# A helical minibinder against an E. coli tail fiber assembly protein

The binder covered a broad surface of the Escherichia coli tail fiber assembly protein: a short helix near the N-terminus, a proline-containing loop with its adjoining strand, and one face of a long helix where hydrophobic and charged side chains mix.

Target sequence: MDMCFSATTLAFYPLDMKDGYIAAGTWPDDIVKLTDSERDKYWMKPAPEGKELGSVKGRPAWVNVTLPTHEELVHQAEVKKVFLISEVKSETEMLRTRLALKRIKPDEEALLNAWFDYLDALEMVDISSAPDIEWPTPPAVQAR

Starting binder, 79 residues in three helices: SFERQKELVREAYAKMQPIIELLAEALKKGEKVDKEKLEALFKPFRRALMEVVIYVDNPSYKSQLLEFYDFVKKVLESQ

Co-folded model of the target and the binder:
Amino acid sequence: MDMCFSATTLAFYPLDMKDGYIAAGTWPDDIVKLTDSERDKYWMKPAPEGKELGSVKGRPAWVNVTLPTHEELVHQAEVKKVFLISEVKSETEMLRTRLALKRIKPDEEALLNAWFDYLDALEMVDISSAPDIEWPTPPAVQAR
Amino acid sequence: SFERQKELVREAYAKMQPIIELLAEALKKGEKVDKEKLEALFKPFRRALMEVVIYVDNPSYKSQLLEFYDFVKKVLESQ
Repeated sequence: MDMCFSATTLAFYPLDMKDGYIAAGTWPDDIVKLTDSERDKYWMKPAPEGKELGSVKGRPAWVNVTLPTHEELVHQAEVKKVFLISEVKSETEMLRTRLALKRIKPDEEALLNAWFDYLDALEMVDISSAPDIEWPTPPAVQAR
Repeated sequence: SFERQKELVREAYAKMQPIIELLAEALKKGEKVDKEKLEALFKPFRRALMEVVIYVDNPSYKSQLLEFYDFVKKVLESQ
């Protein structure tokens, strides 16, 4: 699969999906096509210890982890908070439907309440306190 | 541990792969994506991603996976 990279987004883009990204308005201006060796080295690979994904001359590279600024830490915390809140809404969708239809079981109702306790805790997170944030723990997800 | 965190990242990438295959195949054929199948593949990816977001320290893993997450959400919301 032919692979592309953007140094601006520090992300990878399958060439076959280009039209999908263009339609979504998220195809970067600085796209470069990777060699097979670059794709195999960086695409879907965890970074080595002490390294993170960066770029050198517009191409992917493993670079040393740097200390983020306070502004970067606040932004990272905001992205995490927004994602986790969105995922609570997704995880509870079926449980909320079962509650509304009066078809919720006692274990399901207890799980729904635990998800709302978690949501309440997330909403109270002060991202301006980054990196000194105590993140709440989500409920244990039962095997389905 | 660092090895456990790498395992969580690998699990998220494993759930991402069938989504890429579905989307790339539909685009190659000029066909609309099967949104029901896409949602079925997206659910396990979202769960794997949640564990990465919670337990993995390296932000570059999160940003790559979150970029793909946002893209798939846009595909699901489109006509």

All structures and binding outcomes here came from computation, not measurement.

In the starting model, binder helix 1 ran along the target's W43 to E49 loop and reached target M17. Helix 2 lay against the long target helix around F83 and L84. Helix 3 touched both regions, as well as the short target helix carrying Y21.

## Round 1: R47->D

Our model estimated that R47->D did not appreciably change binding. This helix 2 arginine had formed a salt bridge with target E91, and aspartate put like charges side by side. Binder K43 and R46 both picked up bridges to E91, which may have compensated. The starting design remained the current lead.

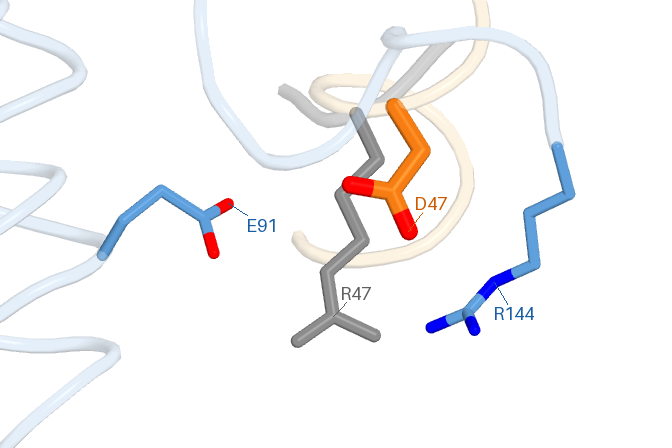
R47->D beside target E91 and R144, with the old side chain gray, the new one orange and target residues blue. The close-ups each come from a single predicted structure, whose polar contacts are dashed; the text counts only contacts that most of the models share.

## Round 2: Y69->M and F71->I

In the variant with Y69->M and F71->I, predicted recognition of the target was intact. On helix 3, methionine kept the tyrosine's packing against target F83 but lost its hydrogen bonds to S86 and E87. Binder F71 had spread across target M17, G20, Y21 and A24, whereas isoleucine reached only Y21. The contacts do not show why these losses were tolerated. Neither mutation was kept.

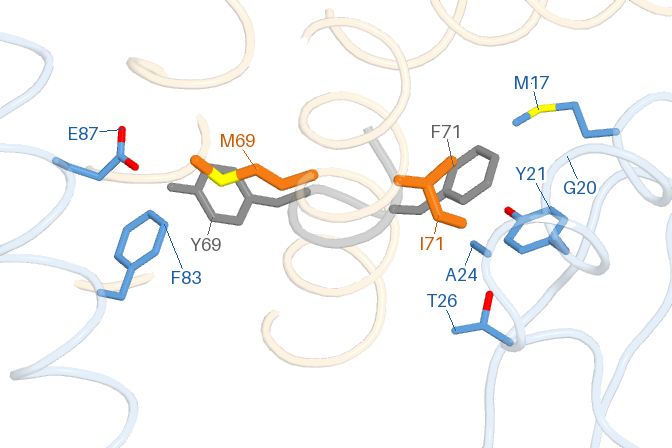
F71->I and Y69->M with target M17, G20, Y21, A24, F83 and E87.

## Round 3: I54->V and Y69->M

Pairing I54->V with Y69->M left the modelled hold neither tighter nor looser. On helix 2, the shorter valine still met target P138 but no longer reached L84. Methionine again preserved contact with target F83, suggesting that the tyrosine's hydrogen bonds added little. The current lead stood.

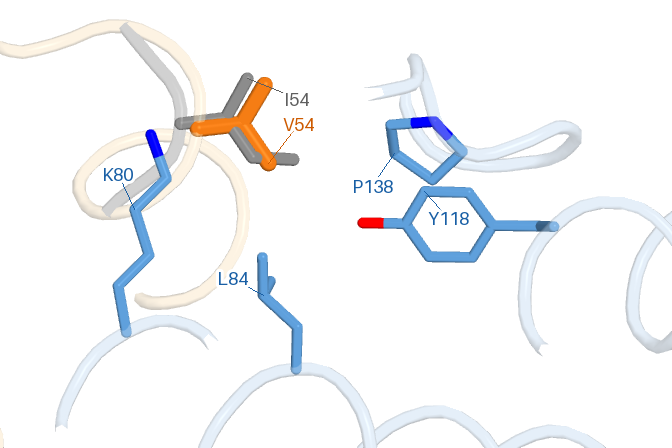
I54->V among target K80, L84, Y118 and P138.

## Round 4: F2->R and R47->Q

With F2->R and R47->Q applied, binding was expected to stay flat. At the start of helix 1, arginine turned a packing contact with target E49 into a salt bridge, while glutamine gave up the bridge to target E91. Gain and loss may have cancelled, and the pair was not carried forward.

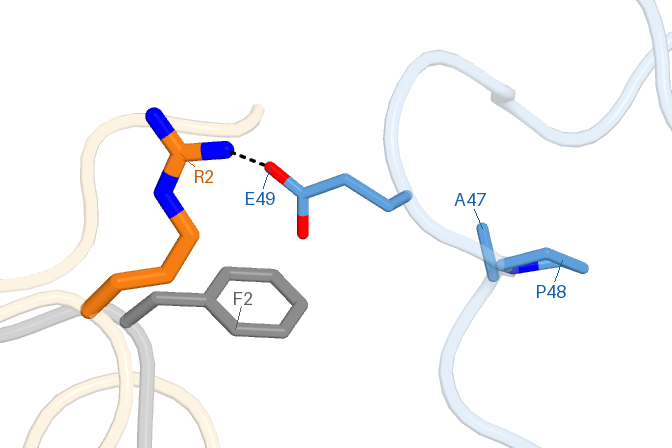
F2->R near target A47, P48 and E49.

## Round 5: Y61->A and F71->A

Our model estimated that Y61->A with F71->A diminished binding. Y61, on helix 3, had rested against target P46 and A47 and hydrogen-bonded to the A47 backbone; alanine only grazed target M44. Binder A71 retained just target A24, and the pose shifted. Removing both rings probably cost too much buried surface, though their shares cannot be separated.

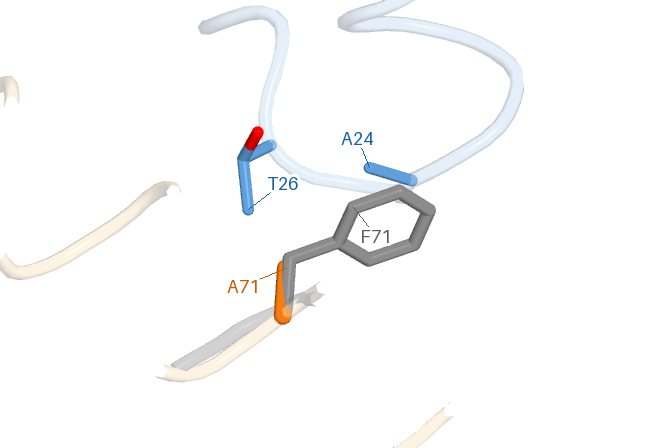
F71->A near target A24 and T26, with the old binder laid onto the new pose.

## Round 6: Y13->A and R46->Y

In the variant with Y13->A and R46->Y, predicted recognition was far poorer. Binder Y13 had leaned on target M44 from helix 1, and R46 had formed a salt bridge from helix 2 to target E87. The variant could not be placed reliably, so its contacts are unknown and either mutation could be responsible.

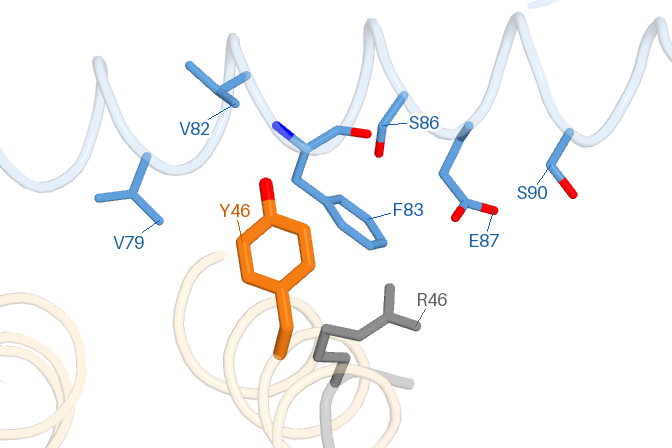
R46->Y with target F83, S86, E87 and S90.

## Round 7: M16->Q

The mutation M16->Q made the computed hold tighter. Midway along helix 1, methionine had touched target W43 and M44, and glutamine kept only M44. Elsewhere, binder A24 met target M17, and binder S60 settled against target L53 and hydrogen-bonded to its backbone, although binder I20 and K28 lost contacts. A polar side chain here perhaps let the binder seat better overall. This became the current lead.

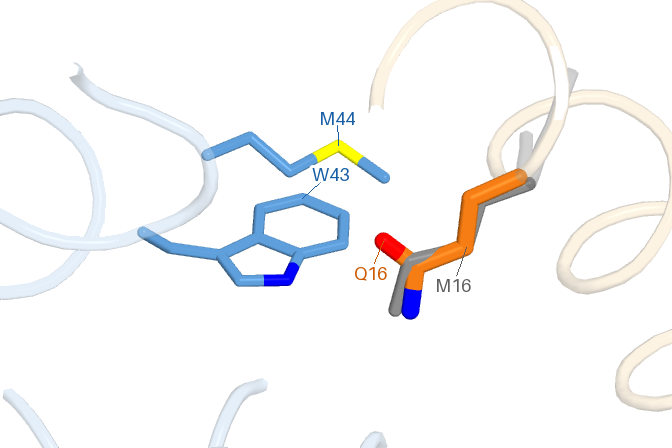
M16->Q beside target W43 and M44.

## Round 8: I20->R

With I20->R applied, binding was expected to drop sharply. This helix 1 isoleucine had lain against target M1, while arginine found no stable partner. The pose moved, and binder K6 and R10 came away from target P46. A long, charged side chain probably fitted poorly in this nonpolar spot.

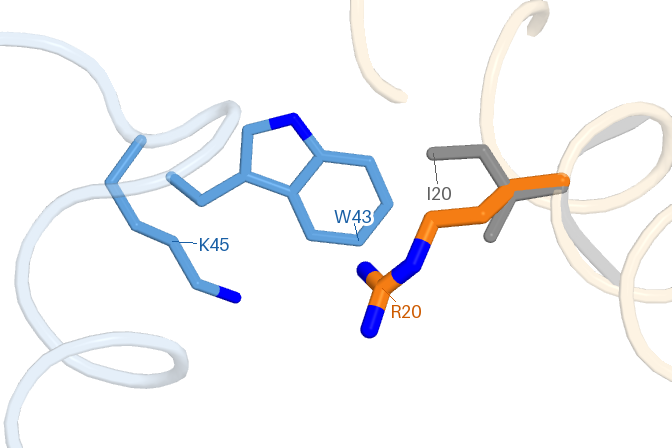
I20->R near target W43 and K45, with the old binder superposed on the new pose.

## Round 9: Y13->F and L66->M

Our model estimated that Y13->F with L66->M left binding about the same. Phenylalanine covered target M44 and K45 as tyrosine had, so the hydroxyl looked dispensable. On helix 3, methionine took over leucine's contact with target F83. Neither conservative swap was retained.

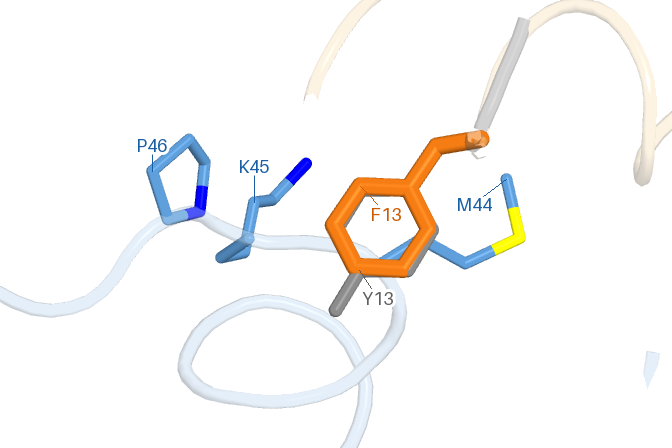
Y13->F against target M44, K45 and P46.

## Round 10: L66->F and F71->V

In the variant with L66->F and F71->V, modelled recognition was much poorer. The new ring at 66 reached target V79 as well as F83, but valine touched only Y21 on the short target helix. Binder Q16 and Q17 also lost target M44. Extra bulk at 66, reduced coverage at 71, or both may have unsettled the interface.

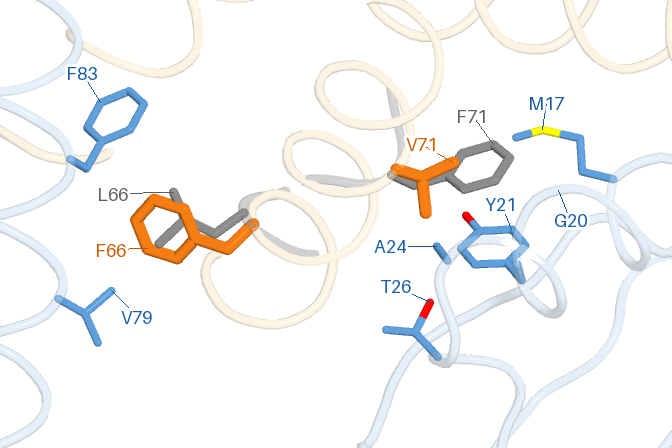
F71->V and L66->F with target M17, G20, Y21, A24, V79 and F83.

## Round 11: P59->Q and Y69->K

Together, P59->Q and Y69->K tightened the predicted hold. At the start of helix 3, proline had only brushed target E52 and Q76, whereas glutamine packed against Q76. Lysine kept the contact with target F83 and lost the hydrogen bond to E87. Its charge may suit that acidic neighbour, although no salt bridge appeared. Neither mutation was tested alone, and both joined M16->Q in the current lead.

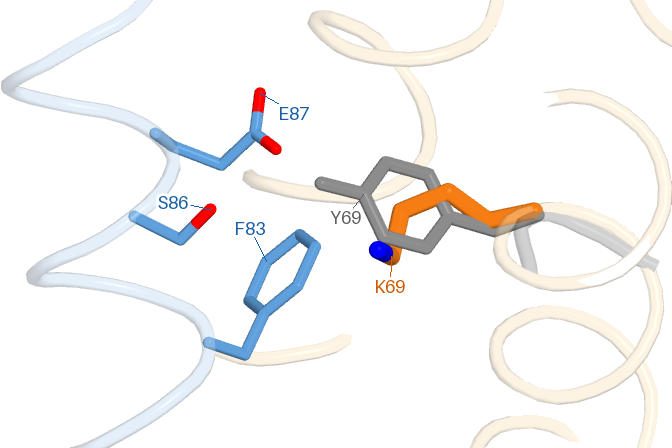
Y69->K beside target F83, S86 and E87.

## Round 12: Y61->D

With Y61->D applied, binding was expected to fall steeply. Aspartate preserved the hydrogen bond to the target A47 backbone but lost the ring's packing on P46 and A47. The pose shifted, and binder F2, K6 and R10 lost contacts with the same loop. In this background, the ring apparently helped keep the binder seated there.

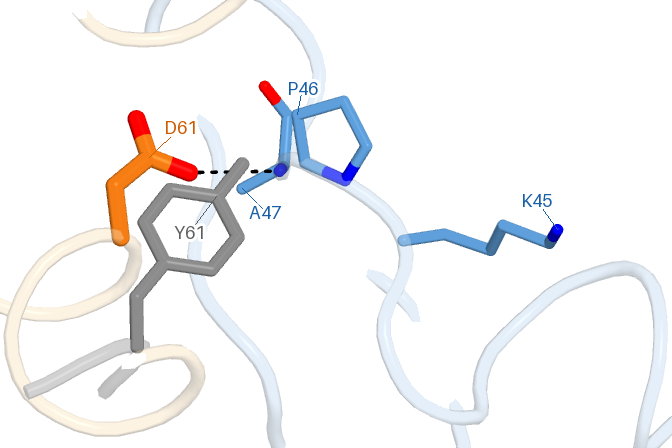
Y61->D beside target K45, P46 and A47.

## Round 13: K6->E and F71->I

Our model estimated that K6->E with F71->I greatly diminished binding. In a shifted pose, position 6 on helix 1 moved from target P46 to M44, and isoleucine met target A24 and T26, leaving M17, G20 and Y21. Because F71->I was tolerated in round 2, the charge reversal is a suspect, but the background differed too.

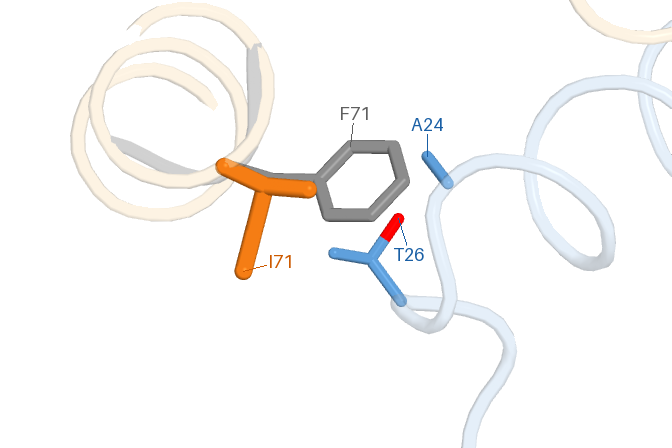
F71->I near target A24 and T26, with the old binder overlaid on the new pose.

## Round 14: A24->L and F71->L

In the variant with A24->L and F71->L, computed recognition was far weaker. On helix 1, leucine added target M1 and D16 to alanine's contact with M17, while binder L71 kept only target Y21. Binder Q16 and Q17 again lost target M44. The larger residue at 24 may have displaced helix 1, or losing the ring may have been the main cost.

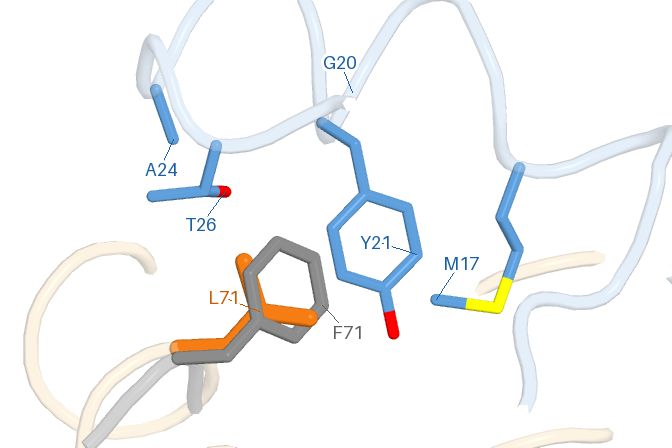
F71->L with target M17, G20, Y21, A24 and T26.

## Round 15: A24->V

The mutation A24->V left the predicted hold essentially unchanged. Valine touched target D16 as well as M17, and binder I20 regained target M17. There seemed to be room for a slightly larger side chain, but the extra contacts brought no clear benefit, and the current lead kept alanine.

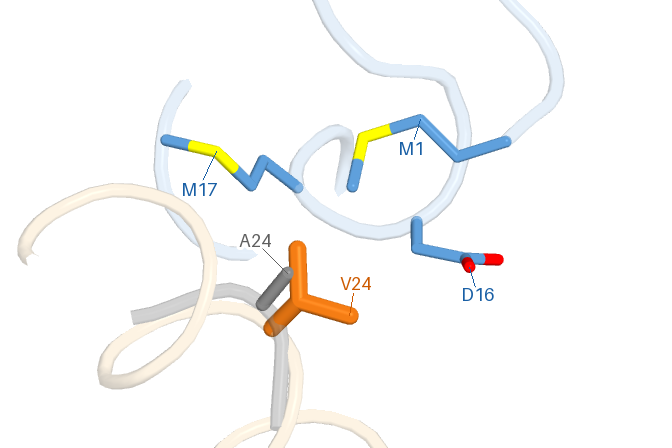
A24->V beside target M1, D16 and M17.

## Round 16: Y61->D and E67->L

With Y61->D and E67->L applied, binding was expected to go up. Aspartate again kept only the hydrogen bond to the target A47 backbone. On helix 3, E67 had hydrogen-bonded to the target's Y13, whereas leucine lightly touched target T9 and A11. Binder V9 gained packing against target P46, and binder S60 and Q64 against target E52 and L53, respectively.

Y61->D alone had fared far worse on the same lead, so E67->L made the difference. Leucine may sit more comfortably than a charge beside these small target residues, but its faint contacts hardly explain the reversal, and it was never tried with Y61. Both mutations were kept.

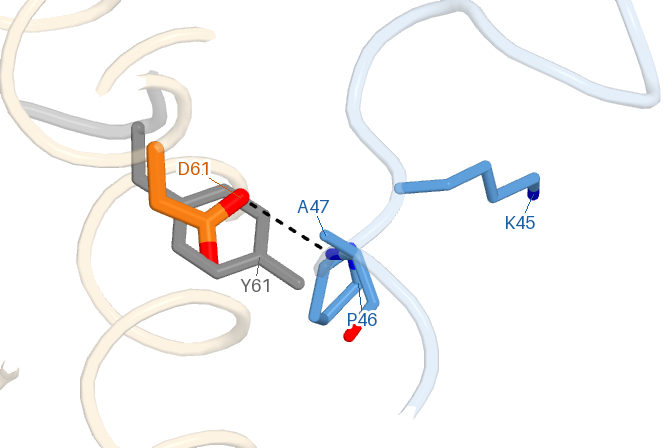
Y61->D with target K45, P46 and A47.

## The design with M16->Q, P59->Q, Y61->D, E67->L and Y69->K

The round 16 variant was the best overall. It had a confidently modelled interface and was predicted to bind far better than the start.

Final binder: SFERQKELVREAYAKQQPIIELLAEALKKGEKVDKEKLEALFKPFRRALMEVVIYVDNQSDKSQLLLFKDFVKKVLESQ

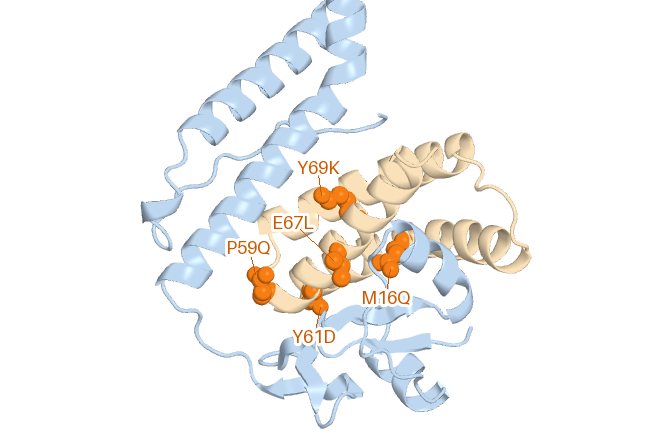
The final complex, with the target pale blue, the binder pale orange and side chains that differ from the start as orange spheres.

## What this target wants from a binder

The predictions favored nonpolar coverage of both target helices. Binder L49, M50, V53, I54 and L66 covered the region around target F83 and L84, with R46 and R47 near its acidic edge. Position 69 met target F83 as tyrosine, methionine or lysine, suggesting that a nonpolar stretch of side chain suffices. On the short target helix, binder F71 gave the fullest coverage, alongside L23 and L27. Most variants with a smaller residue at 71 fared worse, though all carried a second mutation.

Along the target's loop and strand, the favored designs had an aromatic ring at binder position 13, glutamine at 16 and hydrophobic isoleucine at 20. They kept K6 and R10 against target P46, placed Q59 on nearby target Q76, and hydrogen-bonded to the target backbone from positions 58, 60 and 61.

The predictions argued against arginine at binder position 20, and against aspartate at 61 unless leucine accompanied it at 67. They also disfavored the pairs containing K6->E, Y13->A with R46->Y, A24->L or L66->F. Every variant whose pose shifted, pulling R10 off target P46, was predicted to bind worse.